A tryptophan on a β-strand marks one end of this site on a fibronectin type III-like domain-containing protein from a Bacteroidota bacterium. A 93-residue minibinder reaches from there across a strand bearing two leucines, an arginine and a phenylalanine. All structures and binding effects here are computed, not measured.

Target sequence: MFGKEVLKAEIEVSNSGSRTGEEVVQLYIGFKNSRVDRPVKLLRGFQKVELHPGEKAQVKFEIPVEELAWYNPEAAQWEIEEMKYELYLGSSSAEADLSSSTFNYTNSVALPGNQE

Starting binder: SPYSKYGEYGYYGQAFGAFLLKRARERGDLEEFKEFLRENPSITPERLREEIEAYESSLAYYRKYNIPGREEEIRLIEEFLEVLREALREKLQ

In silico complex, binder last:
């Protein structure tokens, strides 16, 4: 069985208002440190939650790390850059409205192109 | 360096958004995902254009290098592009 490493991320959301509401938590991964021309960030996660007044919830995402990969045409292989990635979580796509952090990726597992 | 900041946007050929669409389908919340893209005010036309451009570049990259074994991912990218384009059209109305 192919073992797949996942990026795990979570955020606590709460309803401090007086009415039940729905919130869509968005996860973006950023590539600002890439040596390859990649998008600044891409939407990688979506999760809708409904919260009653005063309610809190932990919203969790699991993203296969193979989704970080790029195809290196010189090596004819899929590779994951060993670099610092950005992780953005929140209810808006604007960077100023997102909670941000970073993570490092090292030590690749076998990539899908190499197992097919 | 084999990399350039111009014309290299499609260098990265992984179908990130296509997996998002696939996961939404598998969870049974595909219609909620499409509605989110279409109606949520935080998903701006500019956000949608950035996603569309990235996946168009990925598709072009797959074709440029004739990358083997990724036919399902190509179909998922094409499907996701249609979802994104429809959402963009509706937001511009």
């Amino acid at each position: 069985m192919f073992g797949k490493e996942v990026l795990k991320a979570e955020i606590e959301v709460s309803n401090s208002g007086s009415r039940t509401g729905e919130e869509v938590v968005q996860l973006y991964i950023g590539f600002k440190n890439s040596r390859v021309d990649r998008p600044v960030k891409l939407l990688r996660g979506f999760q809708k939650v409904e919260l009653h007044p005063g309610e809190k919830a932990q919203v969790k995402f699991e993203i296969p790390v193979e989704e970080l990969a790029w195809y290196n045409p010189e090596a004819a292989q899929w590779e994951i850059e060993e670099m610092k990635y950005e992780l953005y979580l929140g209810s808006s796509s604007a960077e100023a409205d997102l909670s941000s952090s970073t993570f490092n990726y090292t030590n690749s597992v076998a990539l899908p192109g190499n197992q097919e | 360096s084999p990399y350039s900041k111009y014309g290299e946007y499609g260098y990265y050929g992984q179908a990130f958004g296509a997996f998002l669409l696939k996961r939404a389908r598998e969870r049974g919340d595909l219609e909620e995902f499409k509605e989110f893209l279409r109606e949520n005010p935080s998903i701006t036309p500019e956000r949608l254009r950035e996603e569309i451009e990235a996946y168009e570049s990925s598709l072009a990259y797959y074709r440029k290098y004739n990358i083997p074994g990724r036919e399902e991912e190509i179909r998922l990218i094409e499907e996701f592009l249609e979802v994104l384009r429809e959402a963009l059209r509706e937001k511009l109305q």

Initially, binder helices 1 to 3 cover target L42 to F46, while the end of helix 3 and the following loop meet target Y71 and W78. Each design mutates the baseline, the best binder so far, and only improvements carry forward.

## Design 1: Y9→F

Y9→F leaves the binder's predicted hold about as it was. The loop tyrosine only grazes target D37, and phenylalanine finds no steady partner, so the hydroxyl seems dispensable. Binder R23 also loses its salt bridge to target E67, without evident cost.

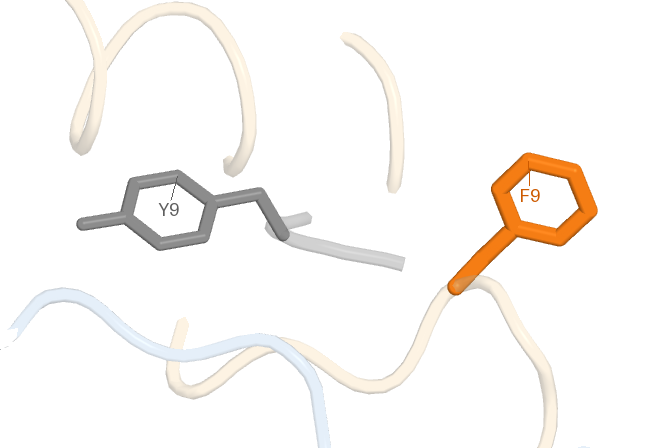
Y9→F, with the old binder overlaid on the new pose and no target residue near enough to draw; close-ups show old side chains gray, new ones orange and target residues blue. These views use one predicted model apiece and draw its polar contacts as dashes; the discussion ignores those that don't recur across predictions.

## Design 2: E51→N

Per the model, E51→N probably lowers affinity sharply. In helix 3, E51 lies against target L42 and L43 and hydrogen-bonds to the L43 backbone. The variant cannot be placed reliably; the shorter, neutral asparagine may be unable to make that bond.

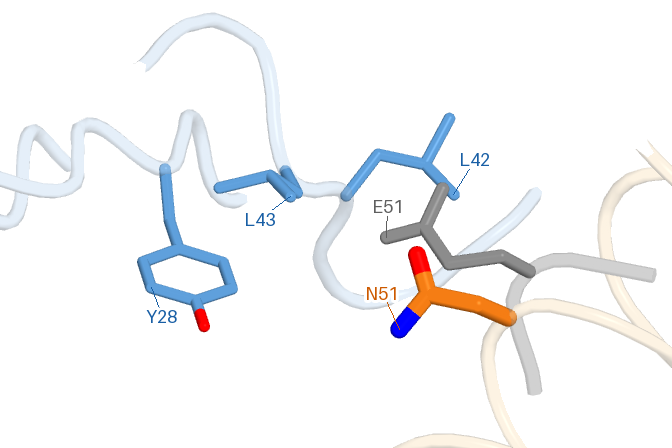
E51→N with target Y28, L42 and L43.

## Design 3: I43→H

Against the target, the I43→H variant is predicted to perform far worse than the baseline. Binder I43, in a loop, only brushes target Q26 and Y28, yet histidine leaves no dependable pose. Such light contacts do not explain the loss.

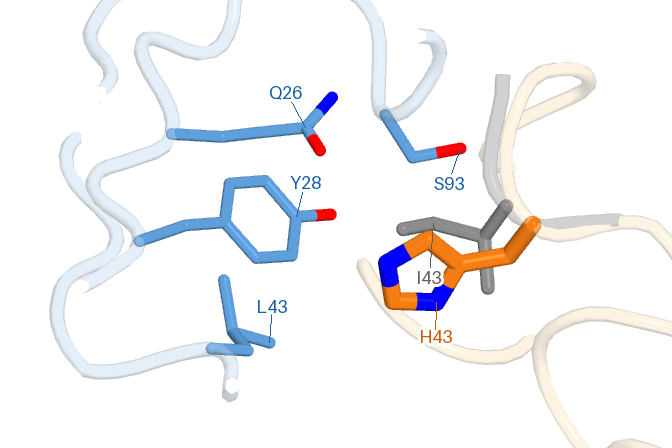
I43→H overlaid on the earlier pose, with target Q26, Y28, L43 and S93.

## Design 4: E8→R/F16→I/F36→N

E8→R/F16→I/F36→N loosens the modelled hold. Binder E8 has no steady partner, but loop residue F16 rests on target F31, L42, R44, E67 and L68, and F36 in helix 2 covers target V24, Q26 and F46. The new pose is uncertain. Losing both rings plausibly costs packing, though no mutation is isolated.

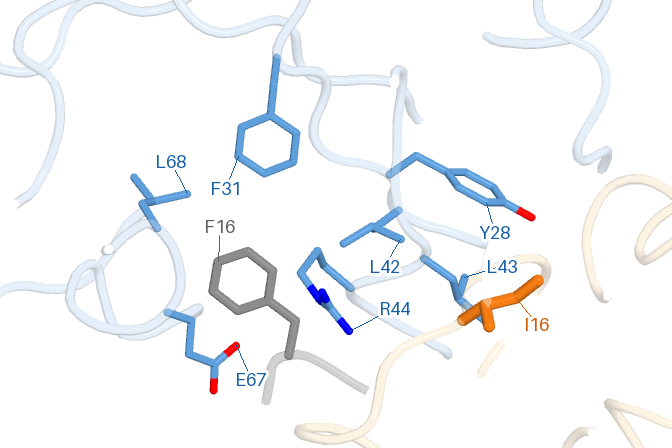
F16→I overlaid on the earlier pose, with target residues including F31, L42 and R44.

## Design 5: F36→Y

According to the model, F36→Y probably lowers affinity. Tyrosine adds just a hydroxyl to the ring covering target V24, Q26 and F46, but no trustworthy pose emerges. This patch may lack room for a longer, polar-tipped ring.

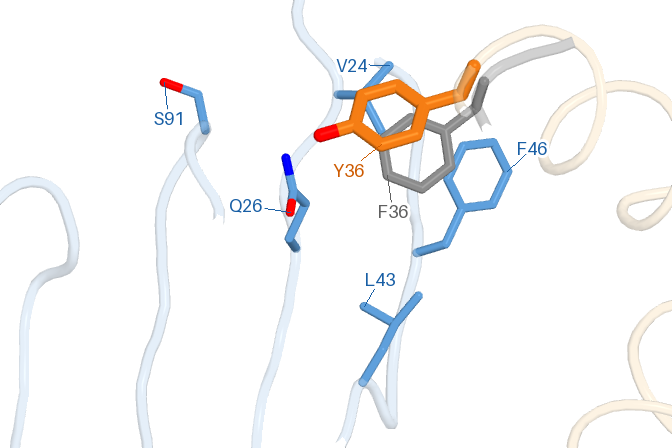
F36→Y overlaid on the earlier pose, with target residues including V24, Q26 and F46.

## Design 6: A15→V

The A15→V variant is predicted to outperform the baseline, and replaces it. Alanine in this loop makes no lasting contact, whereas valine reaches target W78, probably burying its methyl groups against the indole. Binder Y12 also gains target D37, while binder F16 loses target F31, and binder S42 and R47 lose target S93.

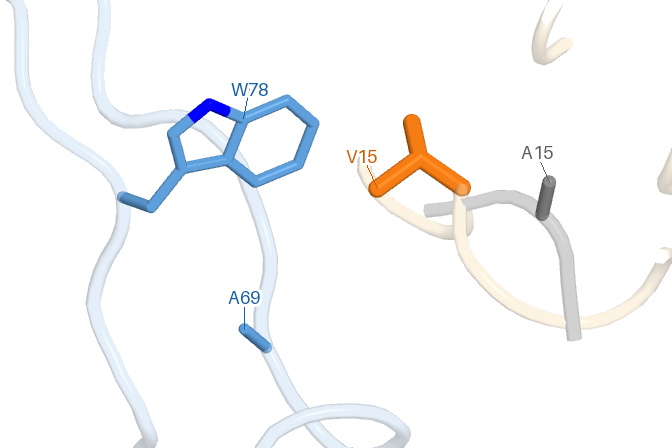
A15→V with target A69 and W78.

## Design 7: Y11→D/F36→N/E51→V

Y11→D/F36→N/E51→V leaves the computed hold much looser. Binder Y11 only skims target D37 in the baseline, and the variant has no reliable pose. Asparagine removes the ring over target V24 and F46, and valine's side chain cannot hydrogen-bond to target L43. Either could matter, as could placing aspartate near another acid.

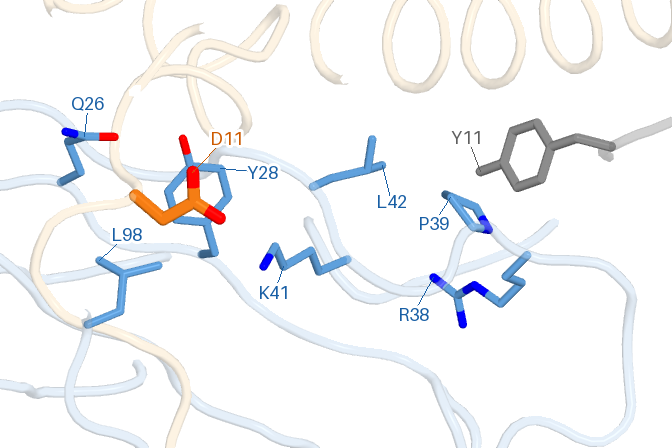
Y11→D overlaid on the earlier pose, with target residues including R38, P39 and K41.

## Design 8: Q14→W

Per the model, Q14→W probably reduces affinity. The loop glutamine lightly touches target L42 and R44; tryptophan instead leans on target W78. Binder Y12 loses target D37 and binder L20 loses target R44, suggesting that the bulky ring gains its contact by disturbing others.

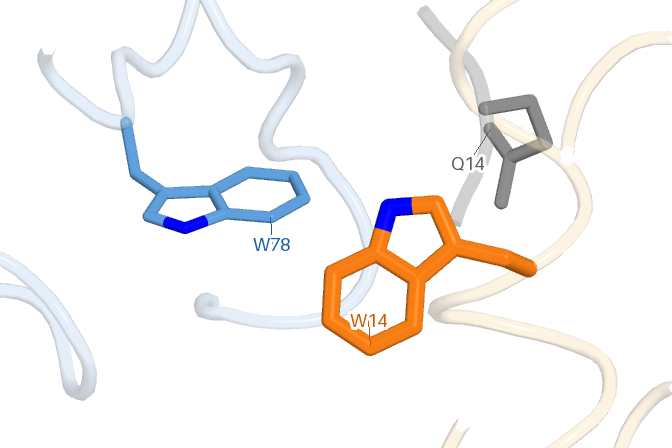
Q14→W with target W78, the old binder overlaid on the new pose.

## Design 9: L20→I

Against the target, L20→I performs better in the prediction and becomes the baseline. Both isomers, in helix 1, sit on target L43, R44 and G45. Branching nearer the backbone may seat the binder better: its S42 gains hydrogen bonds to target S91 and S93, and its R47 regains target S93.

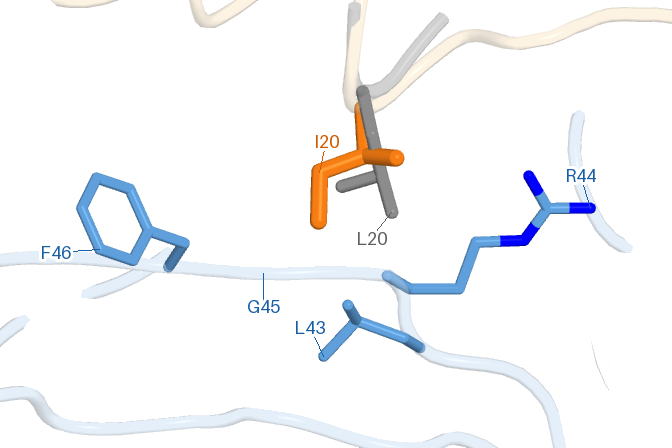
L20→I with target L43, R44, G45 and F46.

## Design 10: F19→I

F19→I weakens the predicted hold. Either side chain lies against target E67 from helix 1, so the contacts do not explain the difference. A flat ring may simply cover the glutamate's methylenes better.

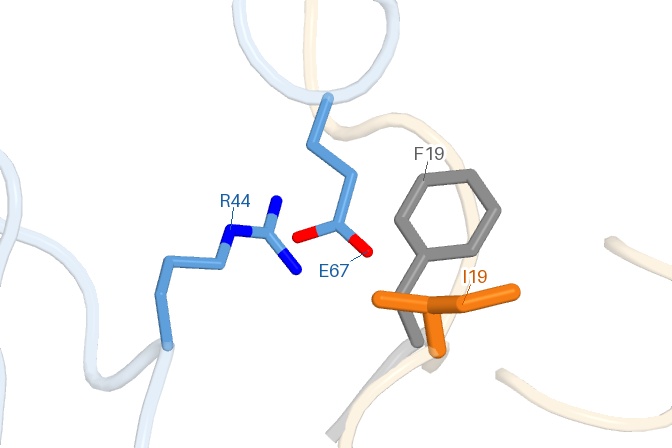
F19→I with target R44 and E67.

## Design 11: Q14→E/G17→D/I20→L

The model indicates that Q14→E/G17→D/I20→L probably cuts affinity steeply. In the baseline, Q14 now hydrogen-bonds to the target D37 backbone and rests on target R38, while binder G17 grazes target R44. The variant cannot be positioned confidently. It undoes the favorable isoleucine, and the new acids may also unsettle the loop, but their shares are unknown.

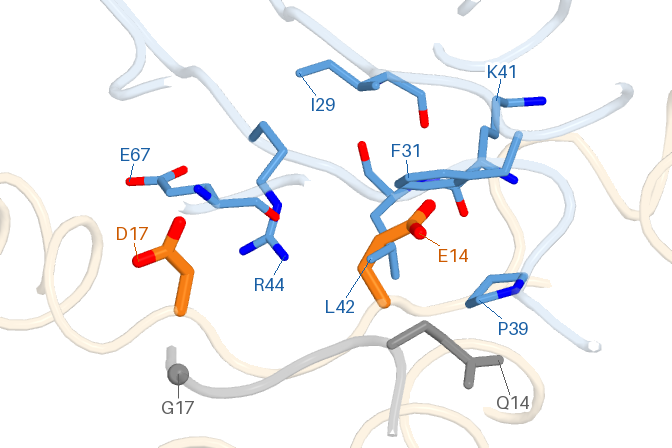
Q14→E and G17→D overlaid on the earlier pose, with target residues including P39, K41, L42 and R44.

## Design 12: Y55→M

The Y55→M variant is expected to perform worse than the baseline. Y55 in helix 3 makes only glancing contact with target R44, and methionine keeps none steadily. Binder S42, R47 and A54 lose contacts with target S91, S93 and P39 respectively, so the ring may help position the surrounding interface.

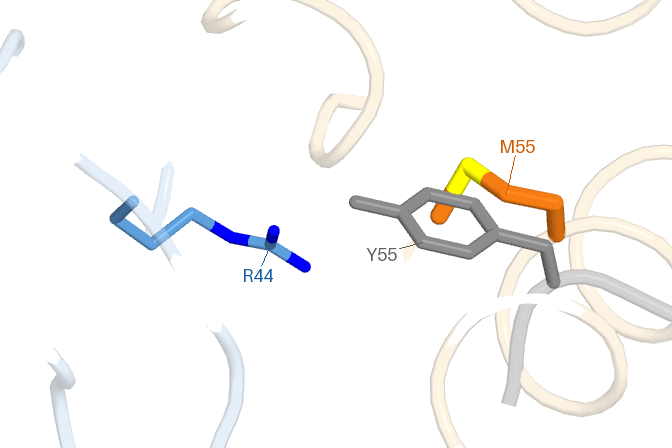
Y55→M with target R44.

## Design 13: Q14→A/F33→L/F36→M

Q14→A/F33→L/F36→M tightens the predicted hold, and all three mutations enter the baseline. A14 keeps target R38 and bonds backbone to backbone with target D37. In helix 2, L33 keeps target F46 but gives up target L43, while M36 retains target V24, Q26 and F46. Binder I20 and A24 now reach F46 too. Slimmer side chains may let the helices close around that ring, though no single mutation can be credited.

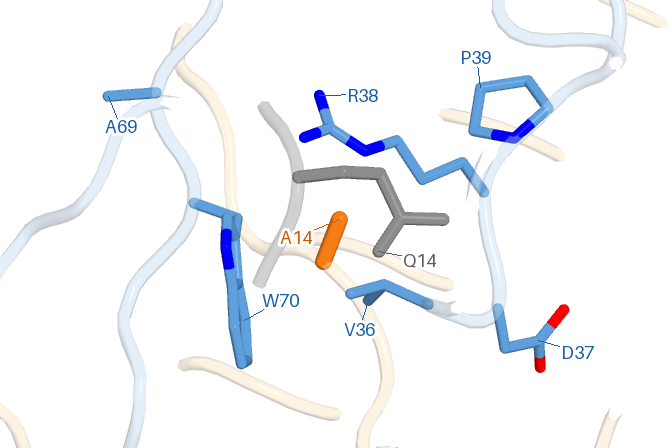
Q14→A with target residues including D37, R38 and P39.

## Design 14: I20→M

Per the model, I20→M probably lowers affinity. Methionine meets the same target stretch, L43 to F46, but binder A24 loses target F46 and binder R47 stops packing against target K41. Isoleucine's compact, branched shape again seems to seat its neighbors better.

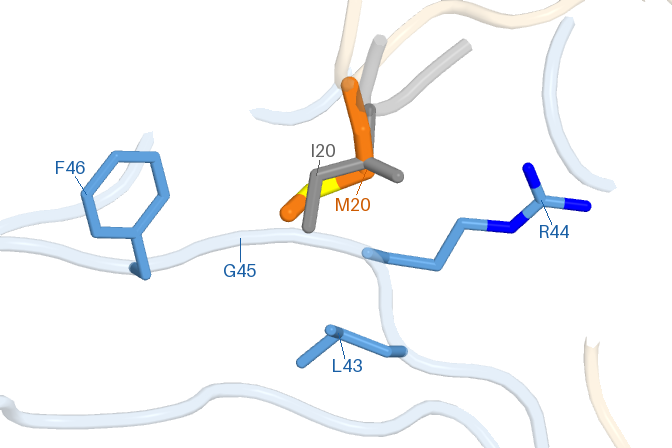
I20→M with target L43, R44, G45 and F46.

## Design 15: F80→Y

The F80→Y variant is computed to perform on par with the baseline. F80 in helix 4 has no stable target contact, and tyrosine just brushes target L43, apparently too lightly to matter.

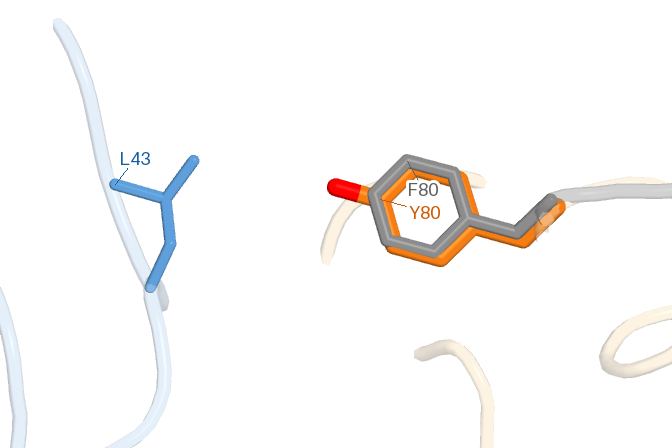
F80→Y with target L43.

## Design 16: Y9→R

Y9→R leaves the modelled hold essentially unchanged. Neither residue engages the target steadily, which fits a peripheral loop position that accepts either a ring or a positive charge.

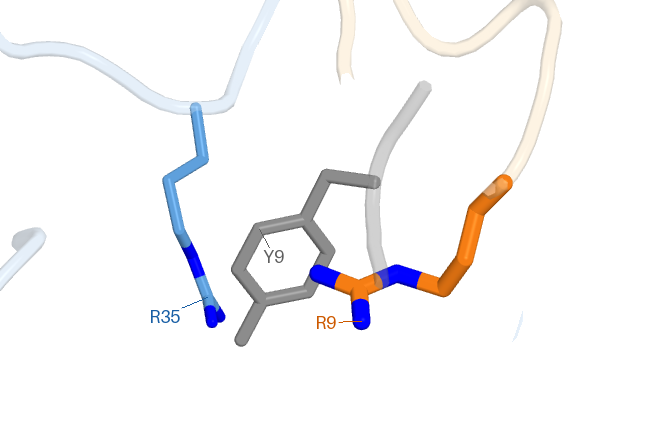
Y9→R with target R35, the old binder overlaid on the new pose.

## Design 17: F16→Y/A24→D/E51→D

In the model, F16→Y/A24→D/E51→D probably lowers affinity greatly. Beforehand, F16 rests on target P39 and L42, A24 touches target F46, and E51 bonds to the target L43 backbone. No credible pose remains. A hydroxyl or charge against hydrophobic surface could be responsible, as could an acid too short to reach the backbone.

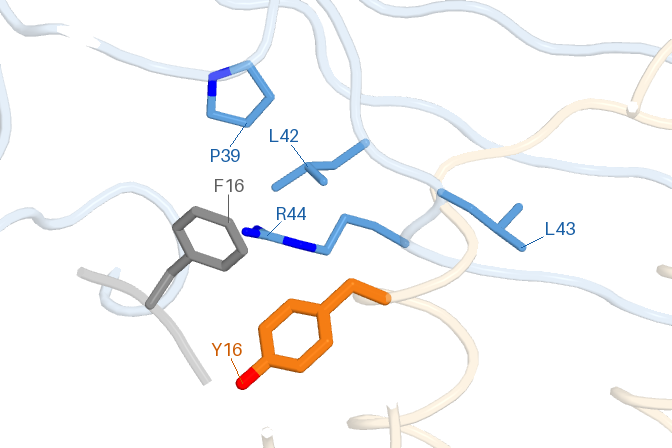
F16→Y overlaid on the earlier pose, with target P39, L42, L43 and R44.

## Design 18: V83→A

Against the target, V83→A is predicted to roughly match the baseline. Neither side chain at this helix 4 position makes steady target contact, so trimming it presumably spares the interface.

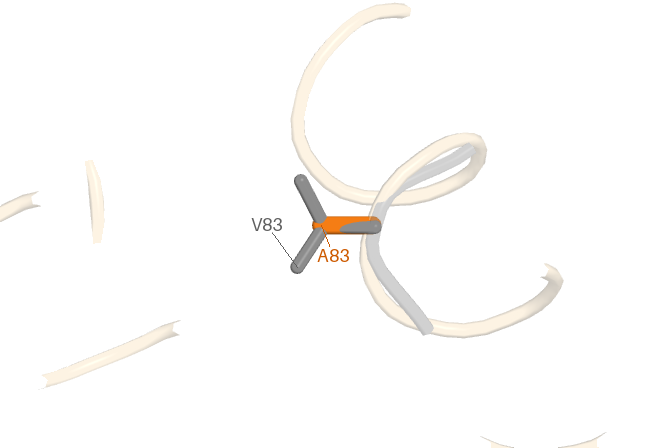
V83→A, with no target residue near enough to draw.

## What the target wants

The best design carries Q14→A/A15→V/L20→I/F33→L/F36→M. Its interface is confidently modelled, and it is predicted to bind far better than the start.

Final binder: SPYSKYGEYGYYGAVFGAFILKRARERGDLEELKEMLRENPSITPERLREEIEAYESSLAYYRKYNIPGREEEIRLIEEFLEVLREALREKLQ

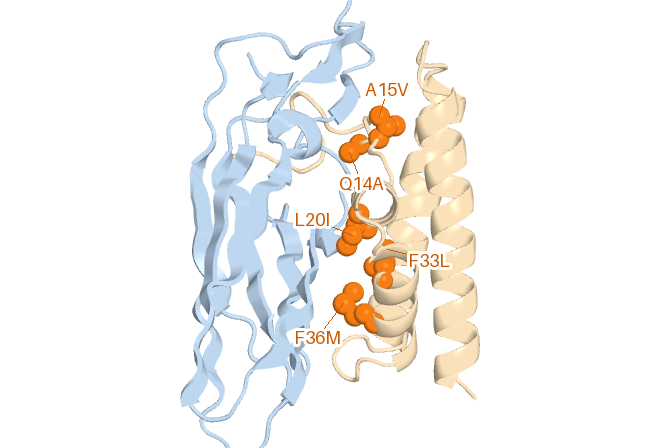
The final complex, with the target pale blue, the binder pale orange and side chains that differ from the start as orange spheres.

The predictions favor closely fitted hydrophobic side chains along target L42 to F46. Binder position 20 prefers isoleucine to leucine or methionine, and A24, L33 and M36 join it around target F46. Polar groups bond to the target backbone here: binder E51 to L43, R23 to R44, and R47 to K41. Of these three, only E51 is tested, and every design replacing it fares far worse.

Toward target W78, the predictions favor valine over alanine at binder position 15, alongside binder Y62, I67 and R70. Binder Y12 and A14 pair their backbones with target D37. Binder F19, I43 and Y55 are best kept, and probably F16, although it changes only in combination.

Changes to avoid include tryptophan at binder position 14, tyrosine at 36 and histidine at 43. Asparagine at 36 and new acids at 11, 14, 17 or 24 are suspect, but never isolated. Positions 9, 80 and 83 tolerate the substitutions tried, with no predicted gain.